# Mutating a minibinder against serine O-acetyltransferase

Our target was serine O-acetyltransferase from Pseudomonadota, an enzyme of cysteine biosynthesis. The site was a largely helical, hydrophobic stretch at the start of the sequence, which may represent just one domain.

The target sequence: MVNKFLSLGRFFYSSRLFVLGELIRISIRLIFGCSIDPRTKIGKDVVFGYNGIGIVIHPNVVIGNNVTIAQNCTIGGKFGCKRLPEISDNVYIGAGAVIIGDVKIGDGAVIGANAVVTKSVPSNITVVGVPAREIKK

The starting binder, 87 residues long: SEEAFEALIRMLAALEEEFERNPFSQSDKNKLTVKKDGNSFSVKITANGKTFVFEIDKDEAEGKSPSEALAILVEKMIEAIEEAAES

Every structure and every effect on binding here was a computer prediction, not a measurement. We compared each mutant with the incumbent, the best design up to that point.

## Phenylalanine 52 to asparagine

Once phenylalanine 52 became asparagine, the binder was predicted to grip more loosely than the starting design. Neither version had a reliable placement on the target, so contacts could not explain this loss in the binder's third strand. We kept Phe52.

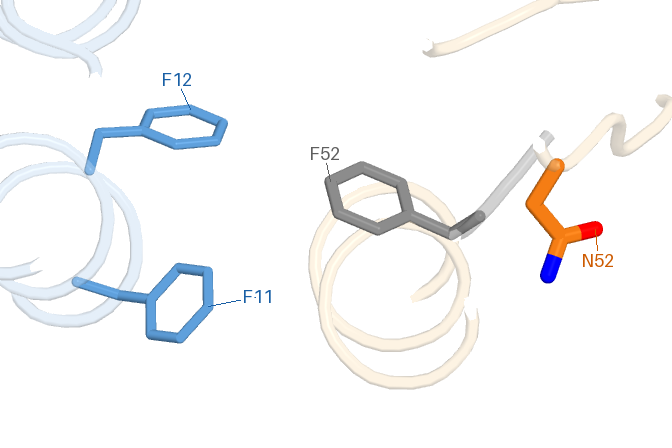
Phenylalanine 52 to asparagine near target Phe11 and Phe12, with the old side chain gray, the new one orange and target residues blue. Each close-up shows one of several predicted models, with close polar atoms joined by dashes; the discussion ignores those that don't recur across predictions.

## Isoleucine 81 to phenylalanine

Isoleucine 81 to phenylalanine likely made a tighter binder. The previously uncertain complex took shape, with the new ring, on the binder's second helix, against target Leu8 and Phe11. A broad aromatic face probably covered those nonpolar residues better. This became the incumbent.

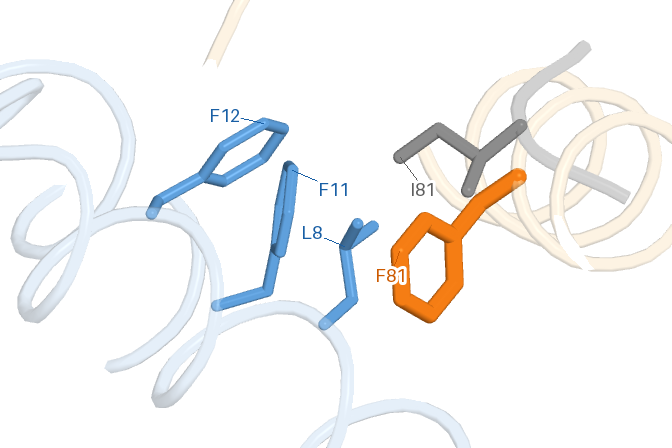
Isoleucine 81 to phenylalanine, with target Leu8, Phe11 and Phe12.

## Glutamate 62 to lysine

Glutamate 62 to lysine yielded a binder predicted to hold about as firmly. Neither side chain at this loop position touched the target consistently, which may be why reversing the charge mattered little. The incumbent stayed.

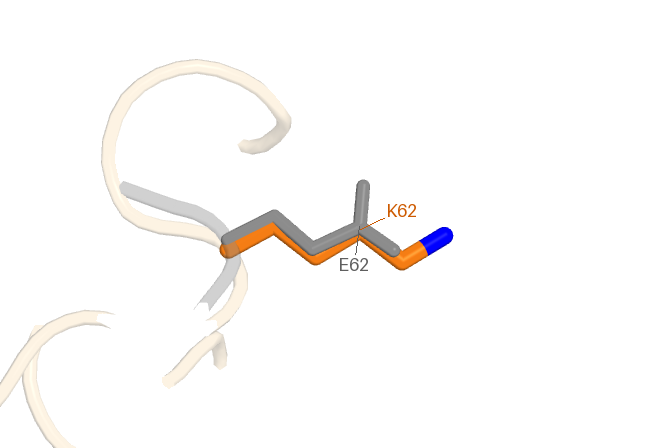
Glutamate 62 to lysine, with no target residue near enough to draw.

## Glutamate 18 to aspartate

Changing glutamate 18 to aspartate left predicted binding intact. Both acids, on the binder's first helix, rested against target Val19, so the shorter one apparently reached far enough. Binder Phe24 also picked up a contact with target Arg16, but we kept Glu18.

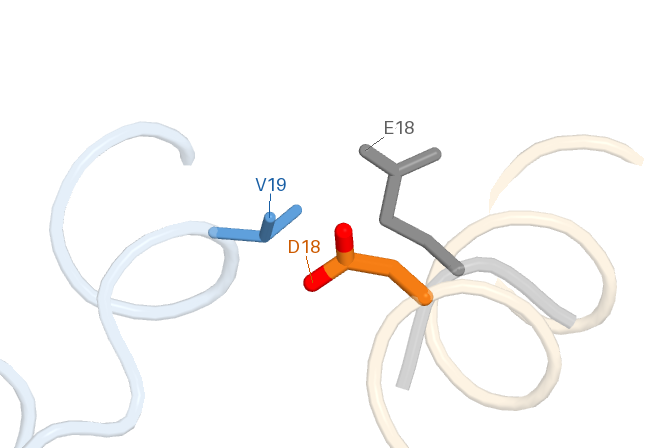
Glutamate 18 to aspartate, with target Val19.

## Serine 67 to arginine

With serine 67 changed to arginine, the complex was expected to form more readily. Serine, on the second helix, had made no lasting contact, whereas arginine hydrogen-bonded to the backbone of target Leu30. Even a greasy residue offers a polar backbone, and reaching it perhaps outweighed binder Leu70 losing touch with target Leu23. This became the incumbent.

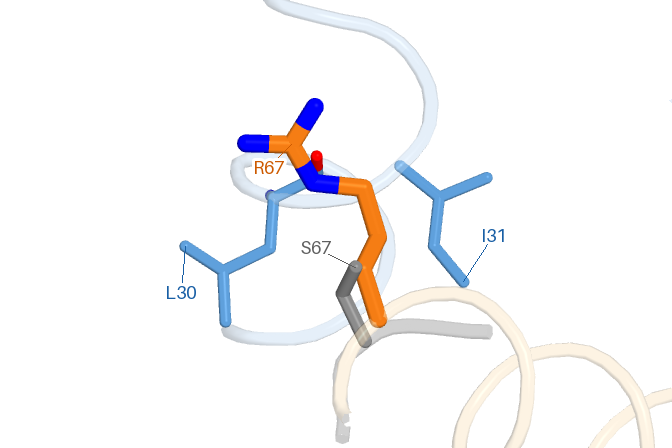
Serine 67 to arginine, with target Leu30 and Ile31.

## Alanine 71 to phenylalanine

Once alanine 71 became phenylalanine, the predicted grip was about as tight as the incumbent's. Alanine, on the second helix, already met target Ile31, and the ring added Met1 and Phe5. More contact did not translate into a better design, so Ala71 stayed.

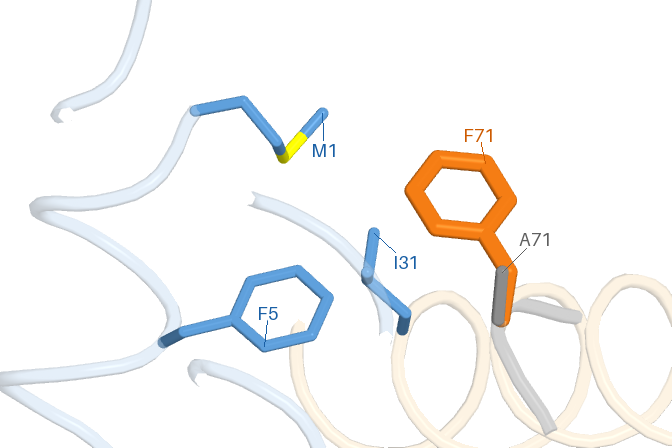
Alanine 71 to phenylalanine, with target Met1, Phe5 and Ile31.

## Phenylalanine 19 to tryptophan

Phenylalanine 19 to tryptophan likely made the binder neither tighter nor looser. From the first helix, phenylalanine had lain against target Leu17 and Leu20, while tryptophan kept only Leu17. The Leu20 contact seemed dispensable, but the larger ring earned nothing, and we set it aside.

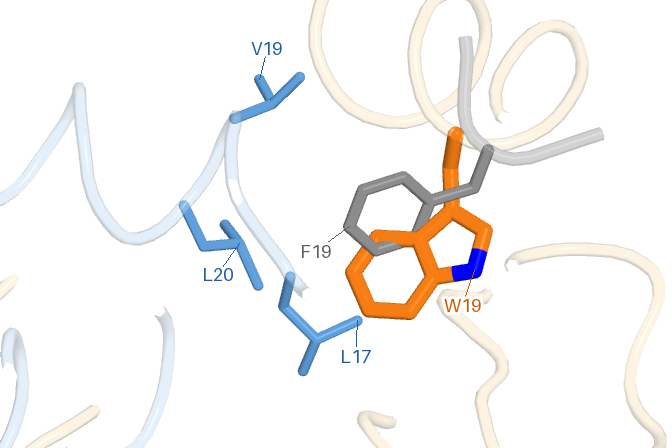
Phenylalanine 19 to tryptophan, with target Leu17, Val19 and Leu20.

## Alanine 71 to methionine

Alanine 71 to methionine yielded a binder predicted to hold about as firmly. Like alanine, methionine touched only target Ile31. Together with the phenylalanine mutant, this suggested room for bulk but no need of it. We retained alanine.

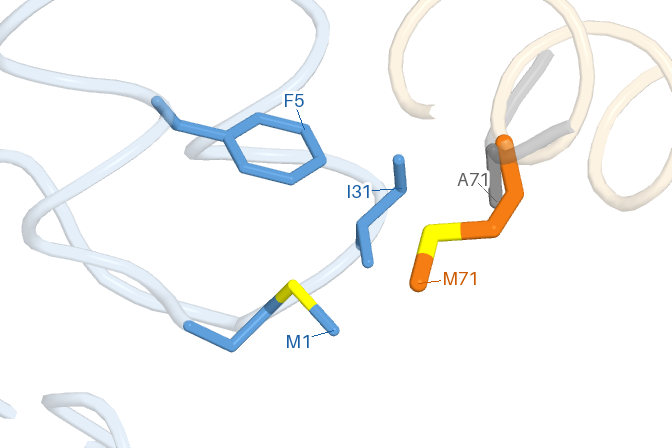
Alanine 71 to methionine, with target Met1, Phe5 and Ile31.

## Isoleucine 78 to methionine

Changing isoleucine 78 to methionine sharply lowered predicted binding. Isoleucine, on the second helix, had nestled against target Lys4, Phe5 and Leu8, but the mutant could not be placed reliably. Methionine is also hydrophobic, so the compact, branched shape probably mattered. Ile78 stayed.

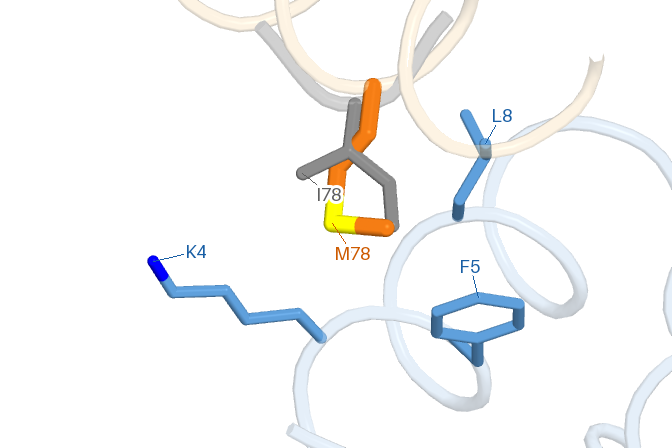
Isoleucine 78 to methionine, with target Lys4, Phe5 and Leu8.

## Methionine 77 to leucine

With methionine 77 changed to leucine, the complex was expected to form less readily. Methionine had reached from the second helix to target Phe12, and with leucine the docking became uncertain. Here a flexible, unbranched chain may have fitted the ring better. We kept Met77.

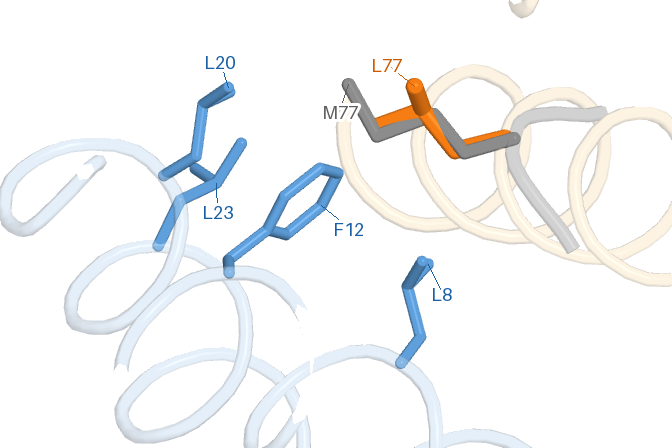
Methionine 77 to leucine, with target Leu8, Phe12, Leu20 and Leu23.

## Alanine 47 to arginine

Once alanine 47 became arginine, the predicted grip was far looser. Alanine's methyl group, on the second strand, had sat against target Phe11, and the mutant had no dependable binding position. A long, charged side chain probably could not fit that close approach. Ala47 remained.

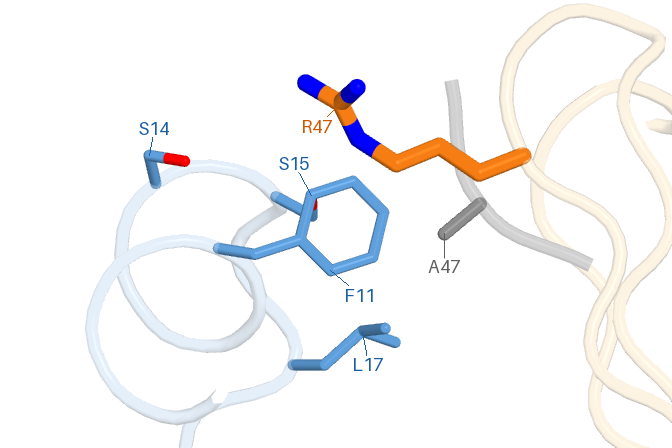
Alanine 47 to arginine, with target Phe11, Ser14, Ser15 and Leu17.

## Isoleucine 45 to glycine

Isoleucine 45 to glycine likely made a much looser binder. Isoleucine, also on the second strand, had pressed against target Leu20, and without it no convincing complex emerged. Glycine removed the whole hydrophobic side chain and may have weakened the strand too. The incumbent stood.

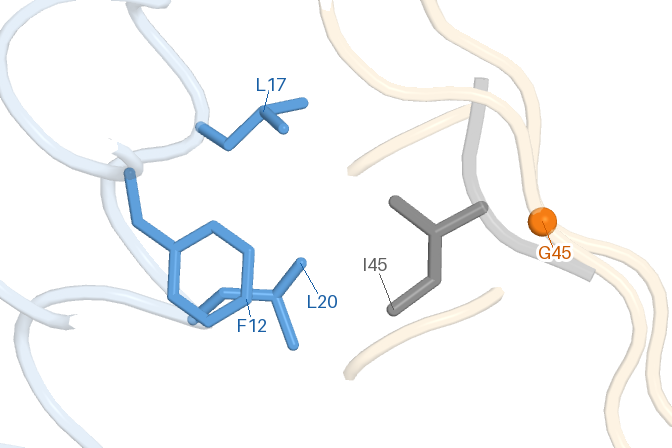
Isoleucine 45 to glycine, with target Phe12, Leu17 and Leu20.

## Isoleucine 78 to lysine

Isoleucine 78 to lysine yielded a binder predicted to hold far less firmly. Its fit against target Lys4, Phe5 and Leu8 gave way to an uncertain placement. A positive charge beside Lys4 may have hurt, but neutral methionine had also fared badly, so lost shape was the simpler inference. We kept isoleucine.

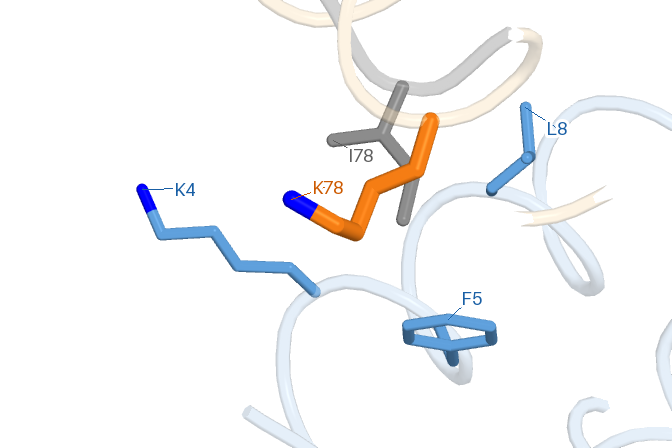
Isoleucine 78 to lysine, with target Lys4, Phe5 and Leu8.

## Phenylalanine 19 to histidine

Changing phenylalanine 19 to histidine greatly raised predicted binding. The side chain left target Leu17 and Leu20 for Val19, while binder Leu15 gained target Leu23 and binder Leu32 gained target Leu20. A smaller, more polar ring perhaps let those leucines settle in, as neither phenylalanine nor tryptophan had. This became the incumbent.

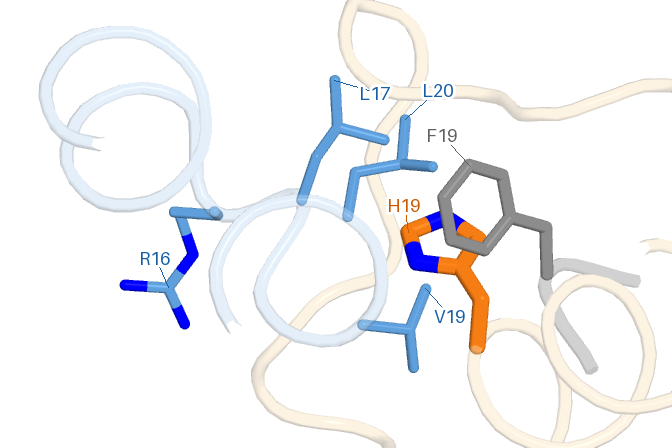
Phenylalanine 19 to histidine, with target Arg16, Leu17, Val19 and Leu20.

## Phenylalanine 24 to proline

With phenylalanine 24 changed to proline, the complex was expected to form far less readily. This loop residue lost its backbone hydrogen bond to target Arg16. Binder Leu15, His19 and Leu32 also lost their recently gained contacts, although binder Glu82 met target Lys4. Proline restricts the backbone and lacks an amide hydrogen, so it plausibly disturbed the loop and its surroundings. Phe24 stayed.

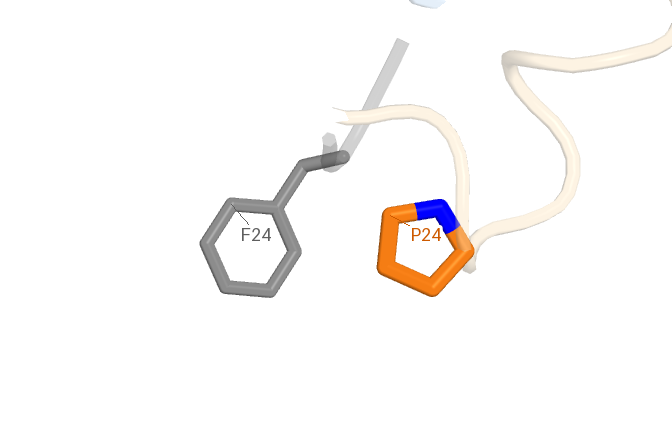
Phenylalanine 24 to proline, with the old binder overlaid on the new pose and no target residue near enough to draw.

## Lysine 29 to aspartate

Once lysine 29 became aspartate, the predicted grip was about the same. Neither residue in this loop engaged the target steadily, so the charge probably had little to act on. We kept Lys29.

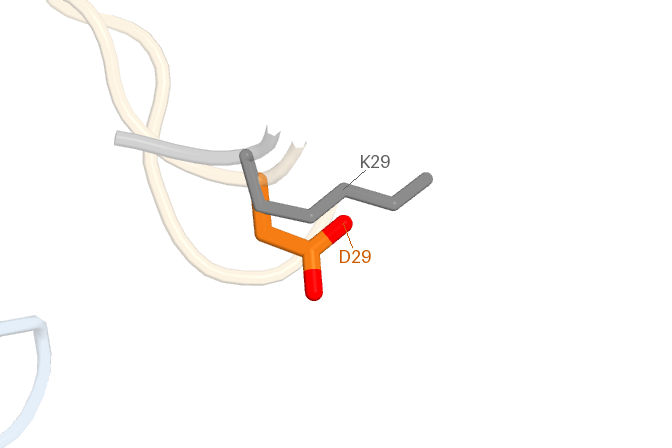
Lysine 29 to aspartate, with no target residue near enough to draw.

## What the predictions favored

The best design carried isoleucine 81 to phenylalanine, serine 67 to arginine and phenylalanine 19 to histidine. It had a confidently modelled interface and was predicted to bind far better than the start.

Its sequence: SEEAFEALIRMLAALEEEHERNPFSQSDKNKLTVKKDGNSFSVKITANGKTFVFEIDKDEAEGKSPREALAILVEKMIEAFEEAAES

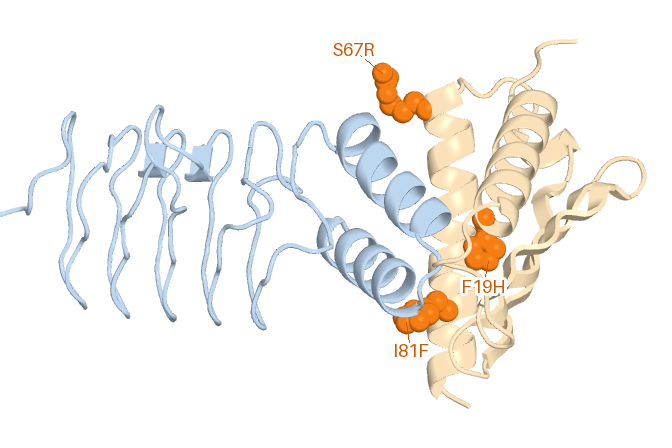
The whole final complex, with the target pale blue, the binder pale orange and side chains that differ from the start as orange spheres.

Above all, the predictions favored well-fitted hydrophobic side chains. On the binder's second helix, that meant branched Ile78 against target Lys4, Phe5 and Leu8, flexible Met77 against Leu8 and Phe12, and aromatic Phe81 against Leu8 and Phe11. From the strands, small Ala47 and aromatic Phe52 met target Phe11, while Ile45 covered Phe12 and Leu20.

Elsewhere they favored a modest, polar ring at binder position 19, beside target Val19, and a long arginine at 67, which finally lay against target Leu30 and Ile31 without its earlier hydrogen bond. Polar contacts completed the interface: binder Phe24's backbone bonded to target Arg16, binder Asn30 and Asn48 bonded to target Ser15, and binder Glu82 formed a salt bridge with target Lys4.

Extra bulk at binder position 71 and charge reversals at 29 and 62 brought no predicted gain. The changes to avoid were unbranched chains at 78, leucine at 77, a large charged residue at 47, glycine at 45, asparagine at 52 and proline at 24.